# Reading mutations at a nanobody interface with an Hsp90 activator homologue

The surface this nanobody covers is a stretch of β-strands and their bordering loops, mixing charged, polar and hydrophobic side chains. It belongs to the Activator of Hsp90 ATPase homologue 1/2-like C-terminal domain-containing protein of a Flavobacteriales bacterium. All structures and binding effects here are model predictions, not experimental findings.

Target: MASIDHMYHIDAPIEKIYKAITSIEGLKDWWTKGAAGKSEVGGKITFSFADEAMCVMNVHSKENNKSLSWICVDGPEDWIGTELSFELTPISGKIRVSFTHAGWKEQNDFFANCNFSWGKYLQSLRLLCETGKGAPYSD

Starting nanobody: QVQLQESGGGLVQPGGSLRLSCAASGSISSTNIVGWYRQAPGKQREPVAISYSDGETAYAEPVKGRFTISRDNAQNKVYLQMNSLKPEDTAVYYCWLWDRRTKKLSWGQGTQVTVSS

Predicted starting complex, target first:
Amino acid sequence: MASIDHMYHIDAPIEKIYKAITSIEGLKDWWTKGAAGKSEVGGKITFSFADEAMCVMNVHSKENNKSLSWICVDGPEDWIGTELSFELTPISGKIRVSFTHAGWKEQNDFFANCNFSWGKYLQSLRLLCETGKGAPYSD
Amino acid sequence: QVQLQESGGGLVQPGGSLRLSCAASGSISSTNIVGWYRQAPGKQREPVAISYSDGETAYAEPVKGRFTISRDNAQNKVYLQMNSLKPEDTAVYYCWLWDRRTKKLSWGQGTQVTVSS
């Protein structure tokens, strides 16, 4: 089992970052306007990317201003059963963000492409939190 | 691959109602996820309503309480009841289907809804 891992820092209040990753409106502003669903634990969130892709996440756990995890329950075959998680830690006046997409069966070309794409959208999250304007998926 | 055809769009005054229908060429079985998206002029497509395989539904915030998705699996149809329509609801509305077995996404051709006095 392999994971995609990203660690970086965001210069914004932890509450703002947490809201951006845990609310449908936040997800629409940094990842995809195609986000819809229920963001409480046990809820499902559907993410669509125009005609190209779709995934459904079950909200597995949340800890206020600390962490979030999703389990992918539908979407690309390689994503099904994987866990996506964020952990937020105050460090030296900024917030350390650890992102993990764990449970990949293999490190294939799709894994590598997703690794690159996660870097792009995690930067979109930083832009949203620091400037008020993200760069979500657009077709 | 399932083909989808929307109907029921048109011109309506603010505060009015429309019911959109989507006919599928194949099964809208309990294993499929179905829904409605819309695309306003100059905007990206955005989700409106989703009907999950387990019967749960979800709605975009601007339409909660006004729109209702339903489906008739026996007739292979999906519906969107739209009440209390606003000018901001003006868009092309697309039916879509996610086939959980084949991992294929299907879209309809779209139907125009125009809310204007």
């Amino acid at each position: 089992m392999a994971s995609i891992d990203h660690m970086y820092h965001i210069d914004a209040p932890i509450e703002k970052i947490y809201k951006a990753i845990t609310s449908i409106e936040g997800l629409k502003d940094w990842w995809t306007k195609g986000a819809a669903g229920k963001s409480e634990v046990g809820g499902k969130i559907t993410f669509s990317f125009a005609d190209e892709a779709m995934c459904v996440m079950n909200v597995h756990s949340k800890e206020n201003n600390k962490s979030l995890s999703w389990i992918c329950v539908d979407g690309p075959e390689d994503w099904i059963g994987t866990e996506l998680s964020f952990e937020l830690t105050p460090i030296s006046g900024k917030i350390r963000v650890s992102f993990t997409h764990a449970g990949w069966k293999e490190q294939n070309d799709f894994f590598a492409n997703c690794n690159f794409s996660w870097g792009k959208y995690l930067q979109s999250l930083r832009l949203l939190c620091e400037t008020g304007k993200g760069a979500p998926y657009s077709d | 691959q399932v083909q989808l055809q929307e109907s029921g769009g048109g011109l309506v005054q603010p505060g009015g109602s429309l019911r959109l229908s989507c006919a599928a060429s194949g099964s809208i079985s309990s294993t499929n996820i179905v829904g409605w998206y819309r695309q306003a002029p100059g905007k990206q497509r955005e989700p409106v309503a989703i009907s999950y395989s387990d019967g749960e539904t979800a709605y975009a915030e601007p339409v909660k309480g006004r729109f209702t998705i339903s489906r008739d699996n026996a007739q292979n149809k999906v519906y969107l009841q739209m009440n209390s329509l606003k000018p901001e609801d003006t868009a092309v509305y697309y039916c879509w289907l996610w086939d959980r077995r084949t991992k294929k996404l299907s879209w309809g051709q779209g139907t125009q809804v125009t809310v204007s006095s």

Numbering is sequential along each chain rather than by an antibody scheme. Residues belong to the nanobody unless marked as the target's, and CDR1 to CDR3 are its variable loops. Each design mutates the running best, initially the starting nanobody.

## Tyr52→Leu + Thr57→Asp + Trp98→Phe

How do these CDR2 and CDR3 mutations affect affinity?

Prediction: Affinity is much lower, and no reliable pose emerges. In the starting design, Tyr52 lies against target Lys44 and Val56 and hydrogen-bonds to target Thr46, while Trp98 hydrogen-bonds to target Asp74. Neither replacement side chain can make such bonds, which may explain the loss.

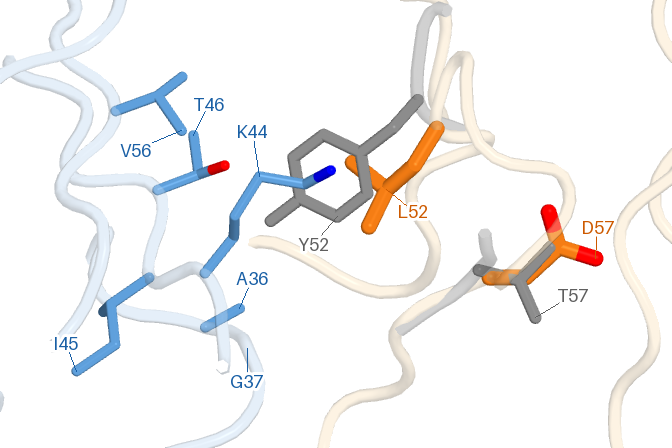
Tyr52→Leu and Thr57→Asp overlaid on the earlier pose near target Lys44, Thr46 and Val56, with old side chains gray, new ones orange and target residues blue. Here and below, any dashes link polar atoms that lie close in one sampled model; a bond that most other predictions lack is treated as absent in the text.

## Tyr52→Lys + Thr57→Leu + Arg100→His

What follows from this trio?

Prediction: It is expected to reduce affinity sharply, and the model cannot place the binder with confidence. Lys52 would bring positive charge beside target Lys44, and CDR3's Arg100 would give up its salt bridge to target Asp74.

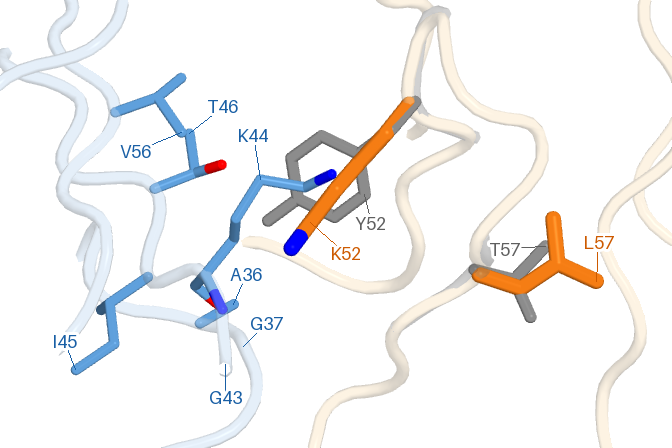
Tyr52→Lys and Thr57→Leu overlaid on the earlier pose near target Lys44 and Thr46.

## Trp98→Ile + Arg100→Lys + Lys103→Asn

How does this CDR3 combination compare?

Prediction: It is far inferior by the score, with an uncertain pose. Isoleucine lacks the broad ring that Trp98 lays on target Met54 and Gly75. Asn103 also removes a positive charge near target Asp74 and Glu77.

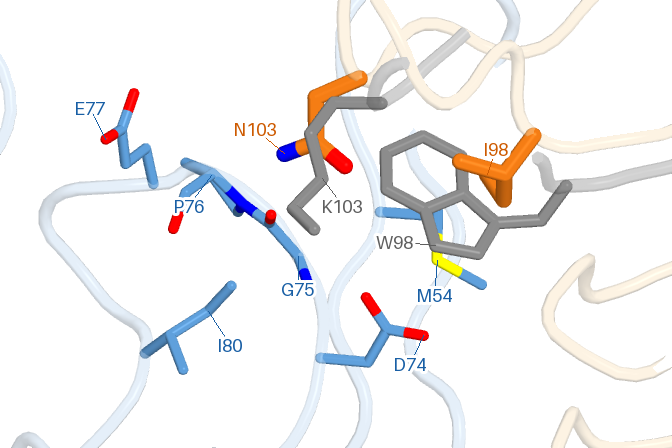
Lys103→Asn and Trp98→Ile near target Met54, Asp74 and Glu77.

## Ile33→Thr + Tyr52→His + Trp98→Glu

What happens with a mutation in each CDR?

Prediction: The set is computed to be highly unfavorable, leaving no dependable complex. Ile33 only grazes the target, so likelier causes are the shorter reach of His52 and repulsion between Glu98 and target Asp74.

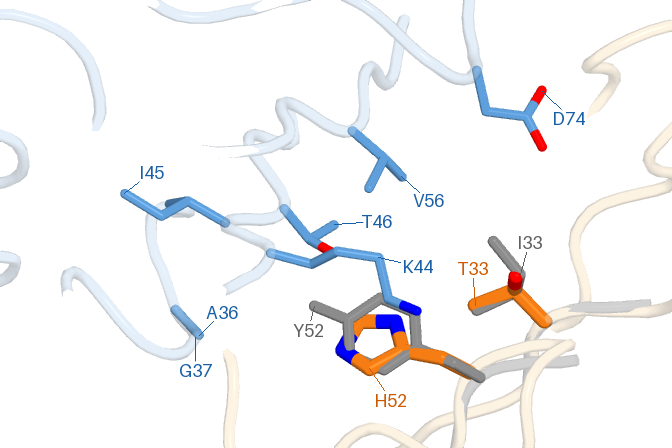
Tyr52→His and Ile33→Thr overlaid on the earlier pose near target Thr46, Val56 and Asp74.

## Ile50→Thr + Lys103→Arg + Leu105→Phe

Does affinity rise or fall?

Prediction: Affinity is much lower. Arg103 reaches target Pro76 and Phe110, and Phe105 spreads across target Asp51 to Met54. However, Thr50 loses Ile50's packing on target Thr46, and Trp98 loses its bond to target Asp74. The added bulk may disturb CDR3.

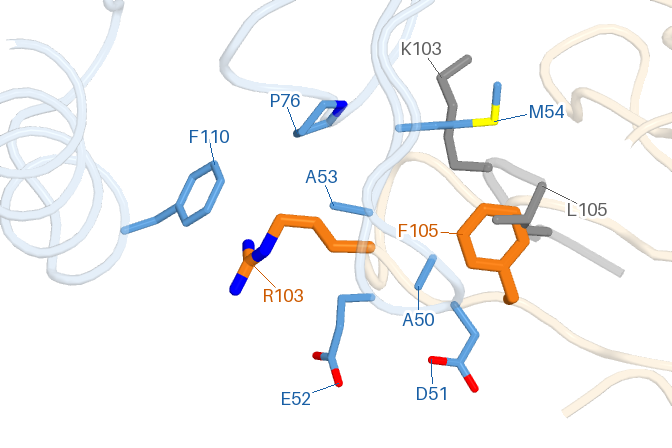
Leu105→Phe and Lys103→Arg near target Asp51, Met54, Pro76 and Phe110.

## Asp54→Asn + Thr57→Arg

What does a more positive CDR2 do?

Prediction: It is expected to reduce affinity greatly, and the pose is unresolved. Neutral Asn54 cannot keep Asp54's salt bridge to target Lys44. Arg57 may also repel target Lys38, to which Thr57 makes a backbone hydrogen bond.

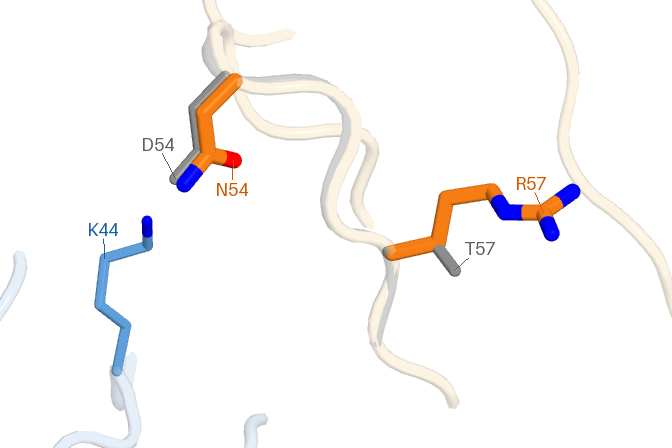
Thr57→Arg and Asp54→Asn overlaid on the earlier pose near target Lys44.

## Ile33→Met + Lys103→Ile

How do these hydrophobic replacements fare?

Prediction: They are far inferior by the score. Met33 gains packing on target Met54 and Val56, and Ile103 on target Pro76, while Ala58 leaves target Gly37. The contacts do not clearly explain the drop, though losing charge near the target's acidic residues may contribute.

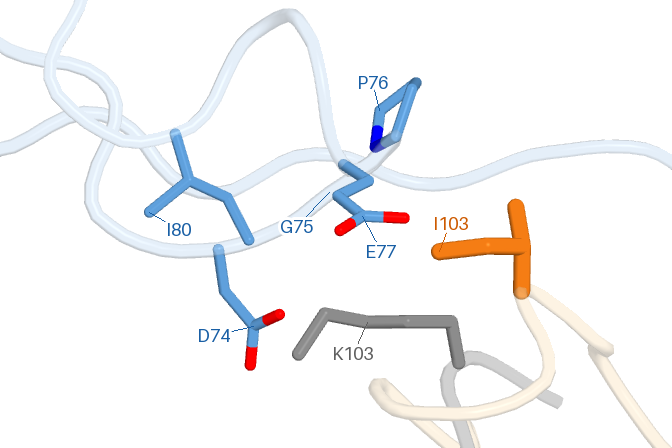
Lys103→Ile near target Asp74, Pro76 and Glu77.

## Ile50→Met + Trp96→Val + Arg100→Lys

What is the effect when charge is conserved?

Prediction: These mutations are computed to be strongly unfavorable, with no trustworthy pose. Val96 removes a large ring beside target Met54, and Met50 changes the shape presented to target Thr46. The cause cannot be isolated.

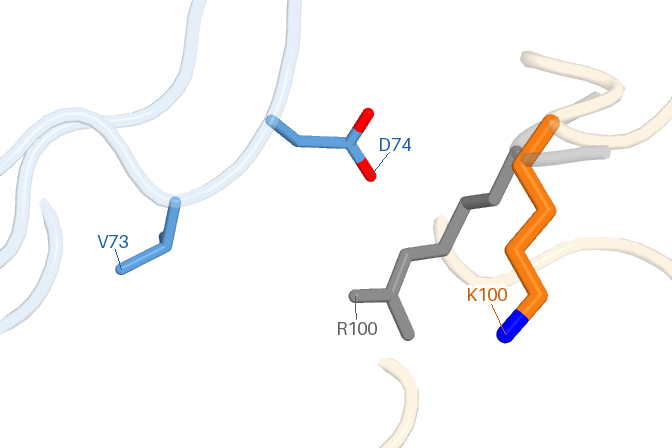
Arg100→Lys overlaid on the earlier pose near target Val73 and Asp74.

## Ile33→Leu + Glu56→Ser

How does this pair compare?

Prediction: Affinity is far lower, and the binder's placement is uncertain. Leu33 alters only a marginal contact, whereas Ser56 cannot form Glu56's salt bridge to target Lys44, plausibly the greater cost.

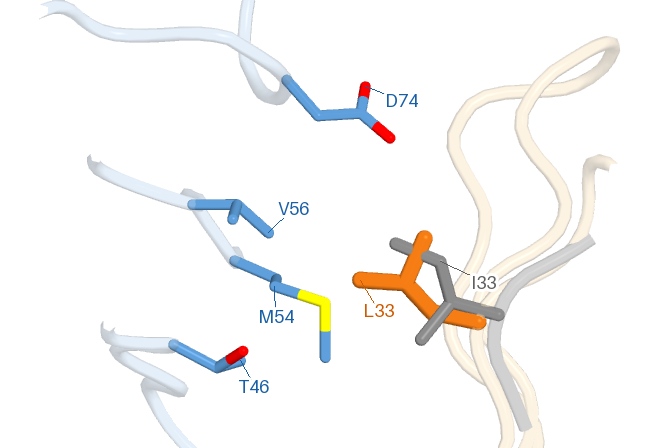
Ile33→Leu near target Thr46, Met54 and Val56.

## Ile33→Val + Glu56→Asp + Arg100→Ser

What do three shorter side chains do?

Prediction: They are expected to enhance affinity, and this design becomes the running best. Asp56 forms salt bridges with both target Lys38 and Lys44, where Glu56 reached only Lys44. Ser100 replaces the salt bridge to target Asp74 with a hydrogen bond, and Val33 stays marginal. The extra charge pair may help, but no mutation is tested alone.

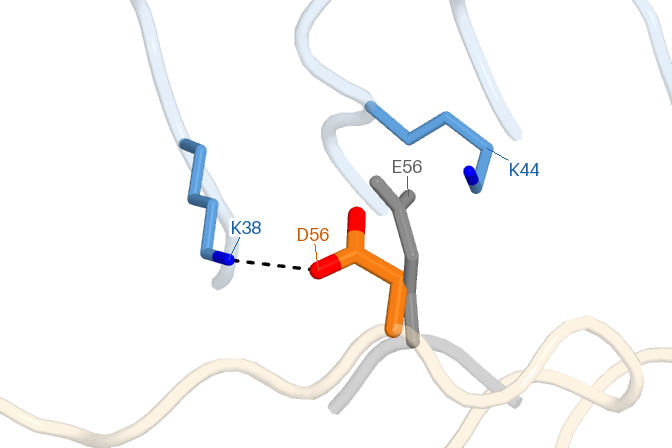
Glu56→Asp with target Lys38 and Lys44.

## Tyr52→Glu + Trp96→Leu

How does exchanging these aromatics affect affinity?

Prediction: The exchange is computed to be very unfavorable. Leu96 still meets target Met54, and Glu52 keeps the bond to target Thr46. Packing on target Lys44 and Val56 disappears, as does Asp56's bridge to that lysine, suggesting that tyrosine's ring matters beyond its hydroxyl.

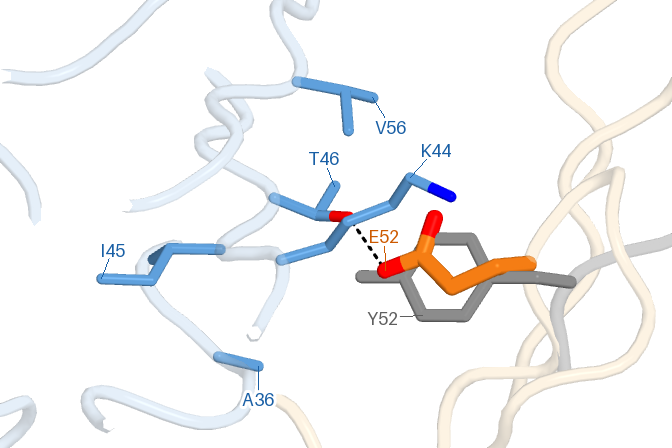
Tyr52→Glu near target Lys44, Thr46 and Val56.

## Asn32→His + Val33→Trp

What do larger CDR1 residues bring?

Prediction: Affinity is much lower. Trp33 packs against target Lys44, Val56 and Asp74 and hydrogen-bonds to the last. But positions 32 and 100 lose their bonds to target Asp74, and Asp56 its bridge to target Lys44. The large ring may displace useful neighbors.

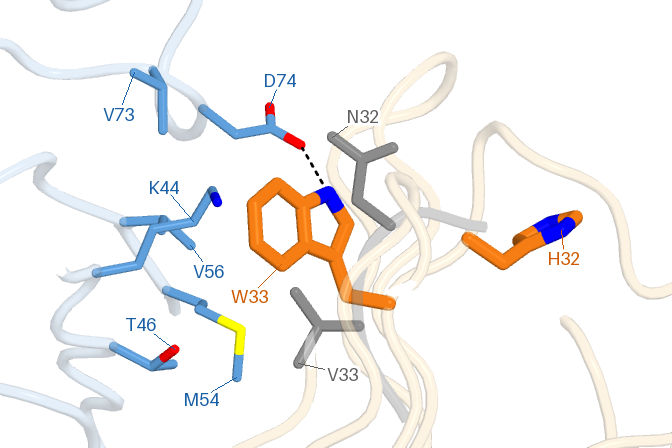
Val33→Trp and Asn32→His near target Lys44, Val56 and Asp74.

## Thr57→Ile + Leu105→Ile

How do two isoleucines fare?

Prediction: The design is superior by the score and becomes the running best. Ile57 keeps the backbone bond to target Lys38. Position 105 shifts its packing from target Asp51 to Ala53, and framework Trp107 gains a hydrogen bond to target Asp51. That may suit the carboxylate better, outweighing Ile50's lost packing on target Thr46.

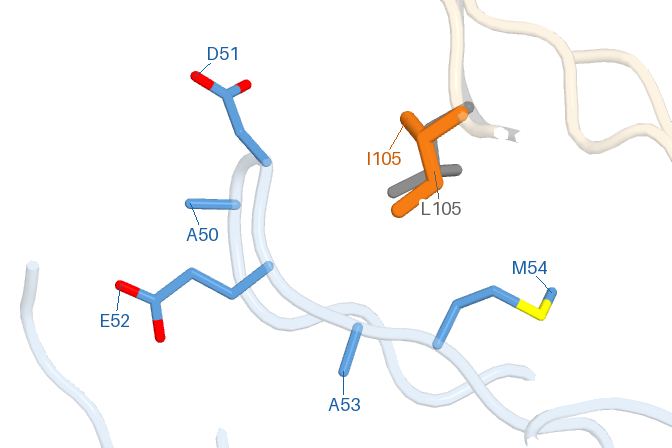
Leu105→Ile near target Asp51 and Ala53.

## Ile57→Trp + Trp98→Phe + Ile105→Val

What follows from resizing these hydrophobic residues?

Prediction: It is expected to reduce affinity substantially. Trp57 adds packing on target Lys38, but Val105 only brushes target Ala53 and its neighbors. Phe98 retains tryptophan's packing without its bond to target Asp74. Either loss could matter.

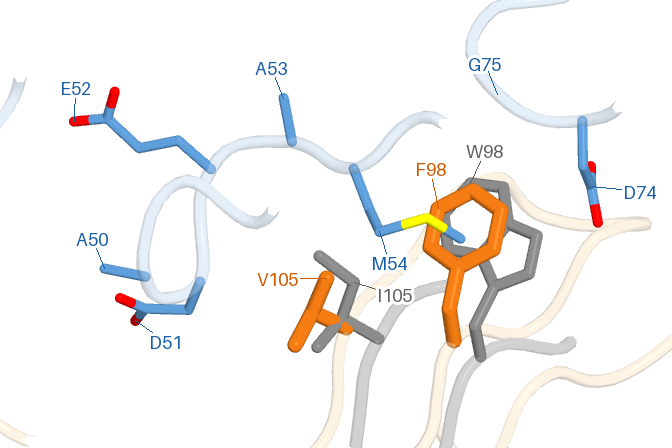
Trp98→Phe and Ile105→Val near target Ala53, Met54 and Asp74.

## Ser100→Arg + Ile105→Phe

What happens when arginine returns alongside phenylalanine?

Prediction: The pair is far inferior by the score. Arg100 scarcely reaches target Asp74, to which serine was bonded. Phe105 covers more surface, including target Asp51, but Trp107 loses its bond to that residue, possibly through crowding.

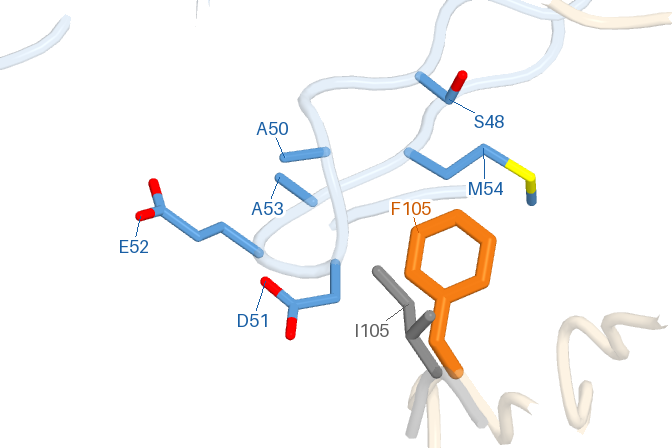
Ile105→Phe near target Asp51, Ala53 and Met54.

## Trp98→Val + Lys103→Arg + Ile105→Val

How does the running best respond?

Prediction: Affinity is far lower, with no convincing pose. The valines shrink the surfaces facing target Met54 and Ala53. Lys103 bridges target Asp74 and Glu77 in the running best, a geometry arginine may not reproduce.

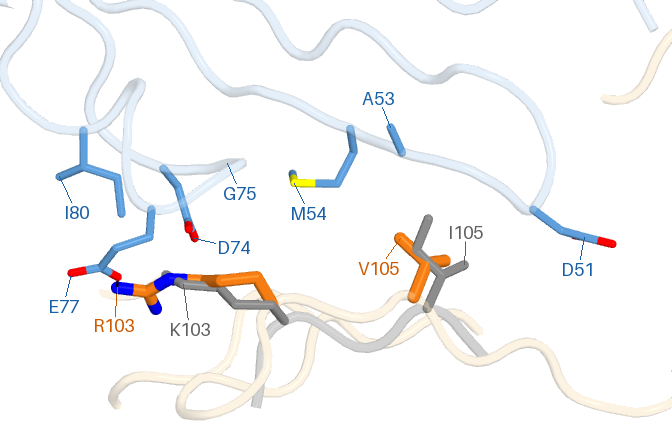
Lys103→Arg and Ile105→Val near target Ala53, Asp74 and Glu77.

## Ile50→Val + Ser100→Asp + Lys103→Asn

What does a more negative CDR3 do in this combination?

Prediction: It is computed to be strongly unfavorable, and the pose is unreliable. Ile50 now makes little contact. More probably, Asp100 repels target Asp74 while Asn103 forfeits the salt bridges to target Asp74 and Glu77.

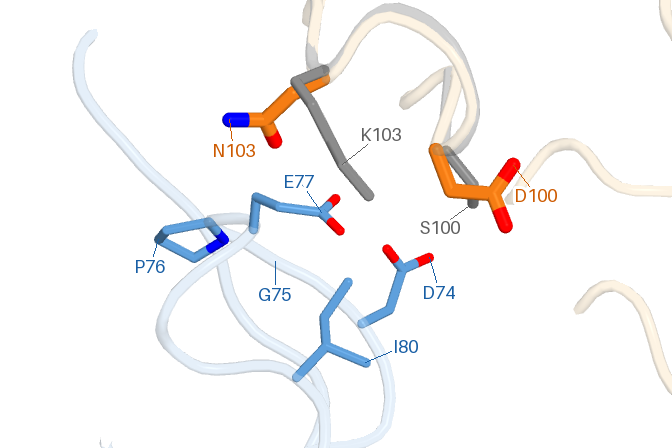
Lys103→Asn and Ser100→Asp overlaid on the earlier pose near target Asp74 and Glu77.

## Asp56→Val + Ala58→Ile + Ile105→Phe

How does added hydrophobic surface affect affinity?

Prediction: It is expected to reduce affinity greatly. Ile58 and Phe105 pack more widely, but Val56 loses the bridges to target Lys38 and Lys44. The hydrogen bonds from Ile57 to target Lys38 and Trp107 to target Asp51 also vanish. Packing apparently does not compensate.

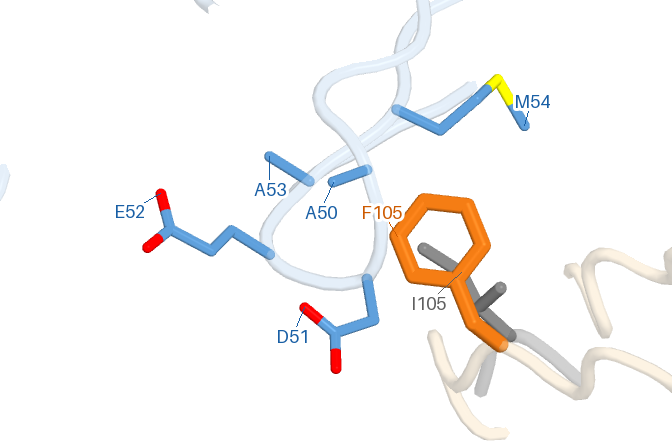
Ile105→Phe near target Asp51, Glu52, Ala53 and Met54.

## What this target wants from a binder

The best design carries Ile33→Val + Glu56→Asp + Thr57→Ile + Arg100→Ser + Leu105→Ile. Its predicted affinity is far higher than the starting nanobody's, and its interface is modelled with confidence.

Final nanobody: QVQLQESGGGLVQPGGSLRLSCAASGSISSTNVVGWYRQAPGKQREPVAISYSDGDIAYAEPVKGRFTISRDNAQNKVYLQMNSLKPEDTAVYYCWLWDSRTKKISWGQGTQVTVSS

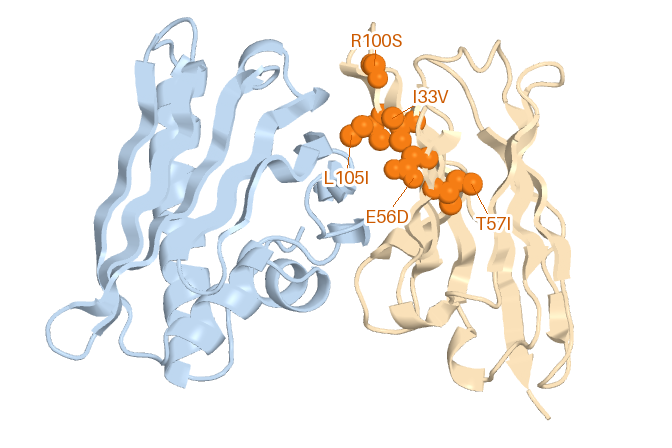
The final complex, target pale blue and binder pale orange, with side chains that differ from the start as orange spheres.

Because mutations come in groups, preferences at single positions are inferences. In CDR2, the predictions favor aspartates at 54 and 56 facing the target's lysines, and Tyr52 for both packing and hydrogen bonding. Position 57 binds through its backbone and accommodates isoleucine.

In CDR3, they favor Trp96 and Trp98 over target Met54, with Trp98 and a small, polar Ser100 bonding to target Asp74. Lys103 complements target Asp74 and Glu77, while Ile105 fits against target Ala53 and seems to leave Trp107 room to reach target Asp51.

The framework contributes too: Tyr37 bonds to target Ser48, Gln44 to the backbone of target Tyr137, and Glu46 to target Lys28, while Pro47 rests on target Gly34 and Ala36.

The predictions argue against replacing Tyr52 or Trp98, neutralizing the CDR2 acids, putting negative charge near target Asp74, and adding bulk at 33 or 105 at the expense of neighboring polar contacts.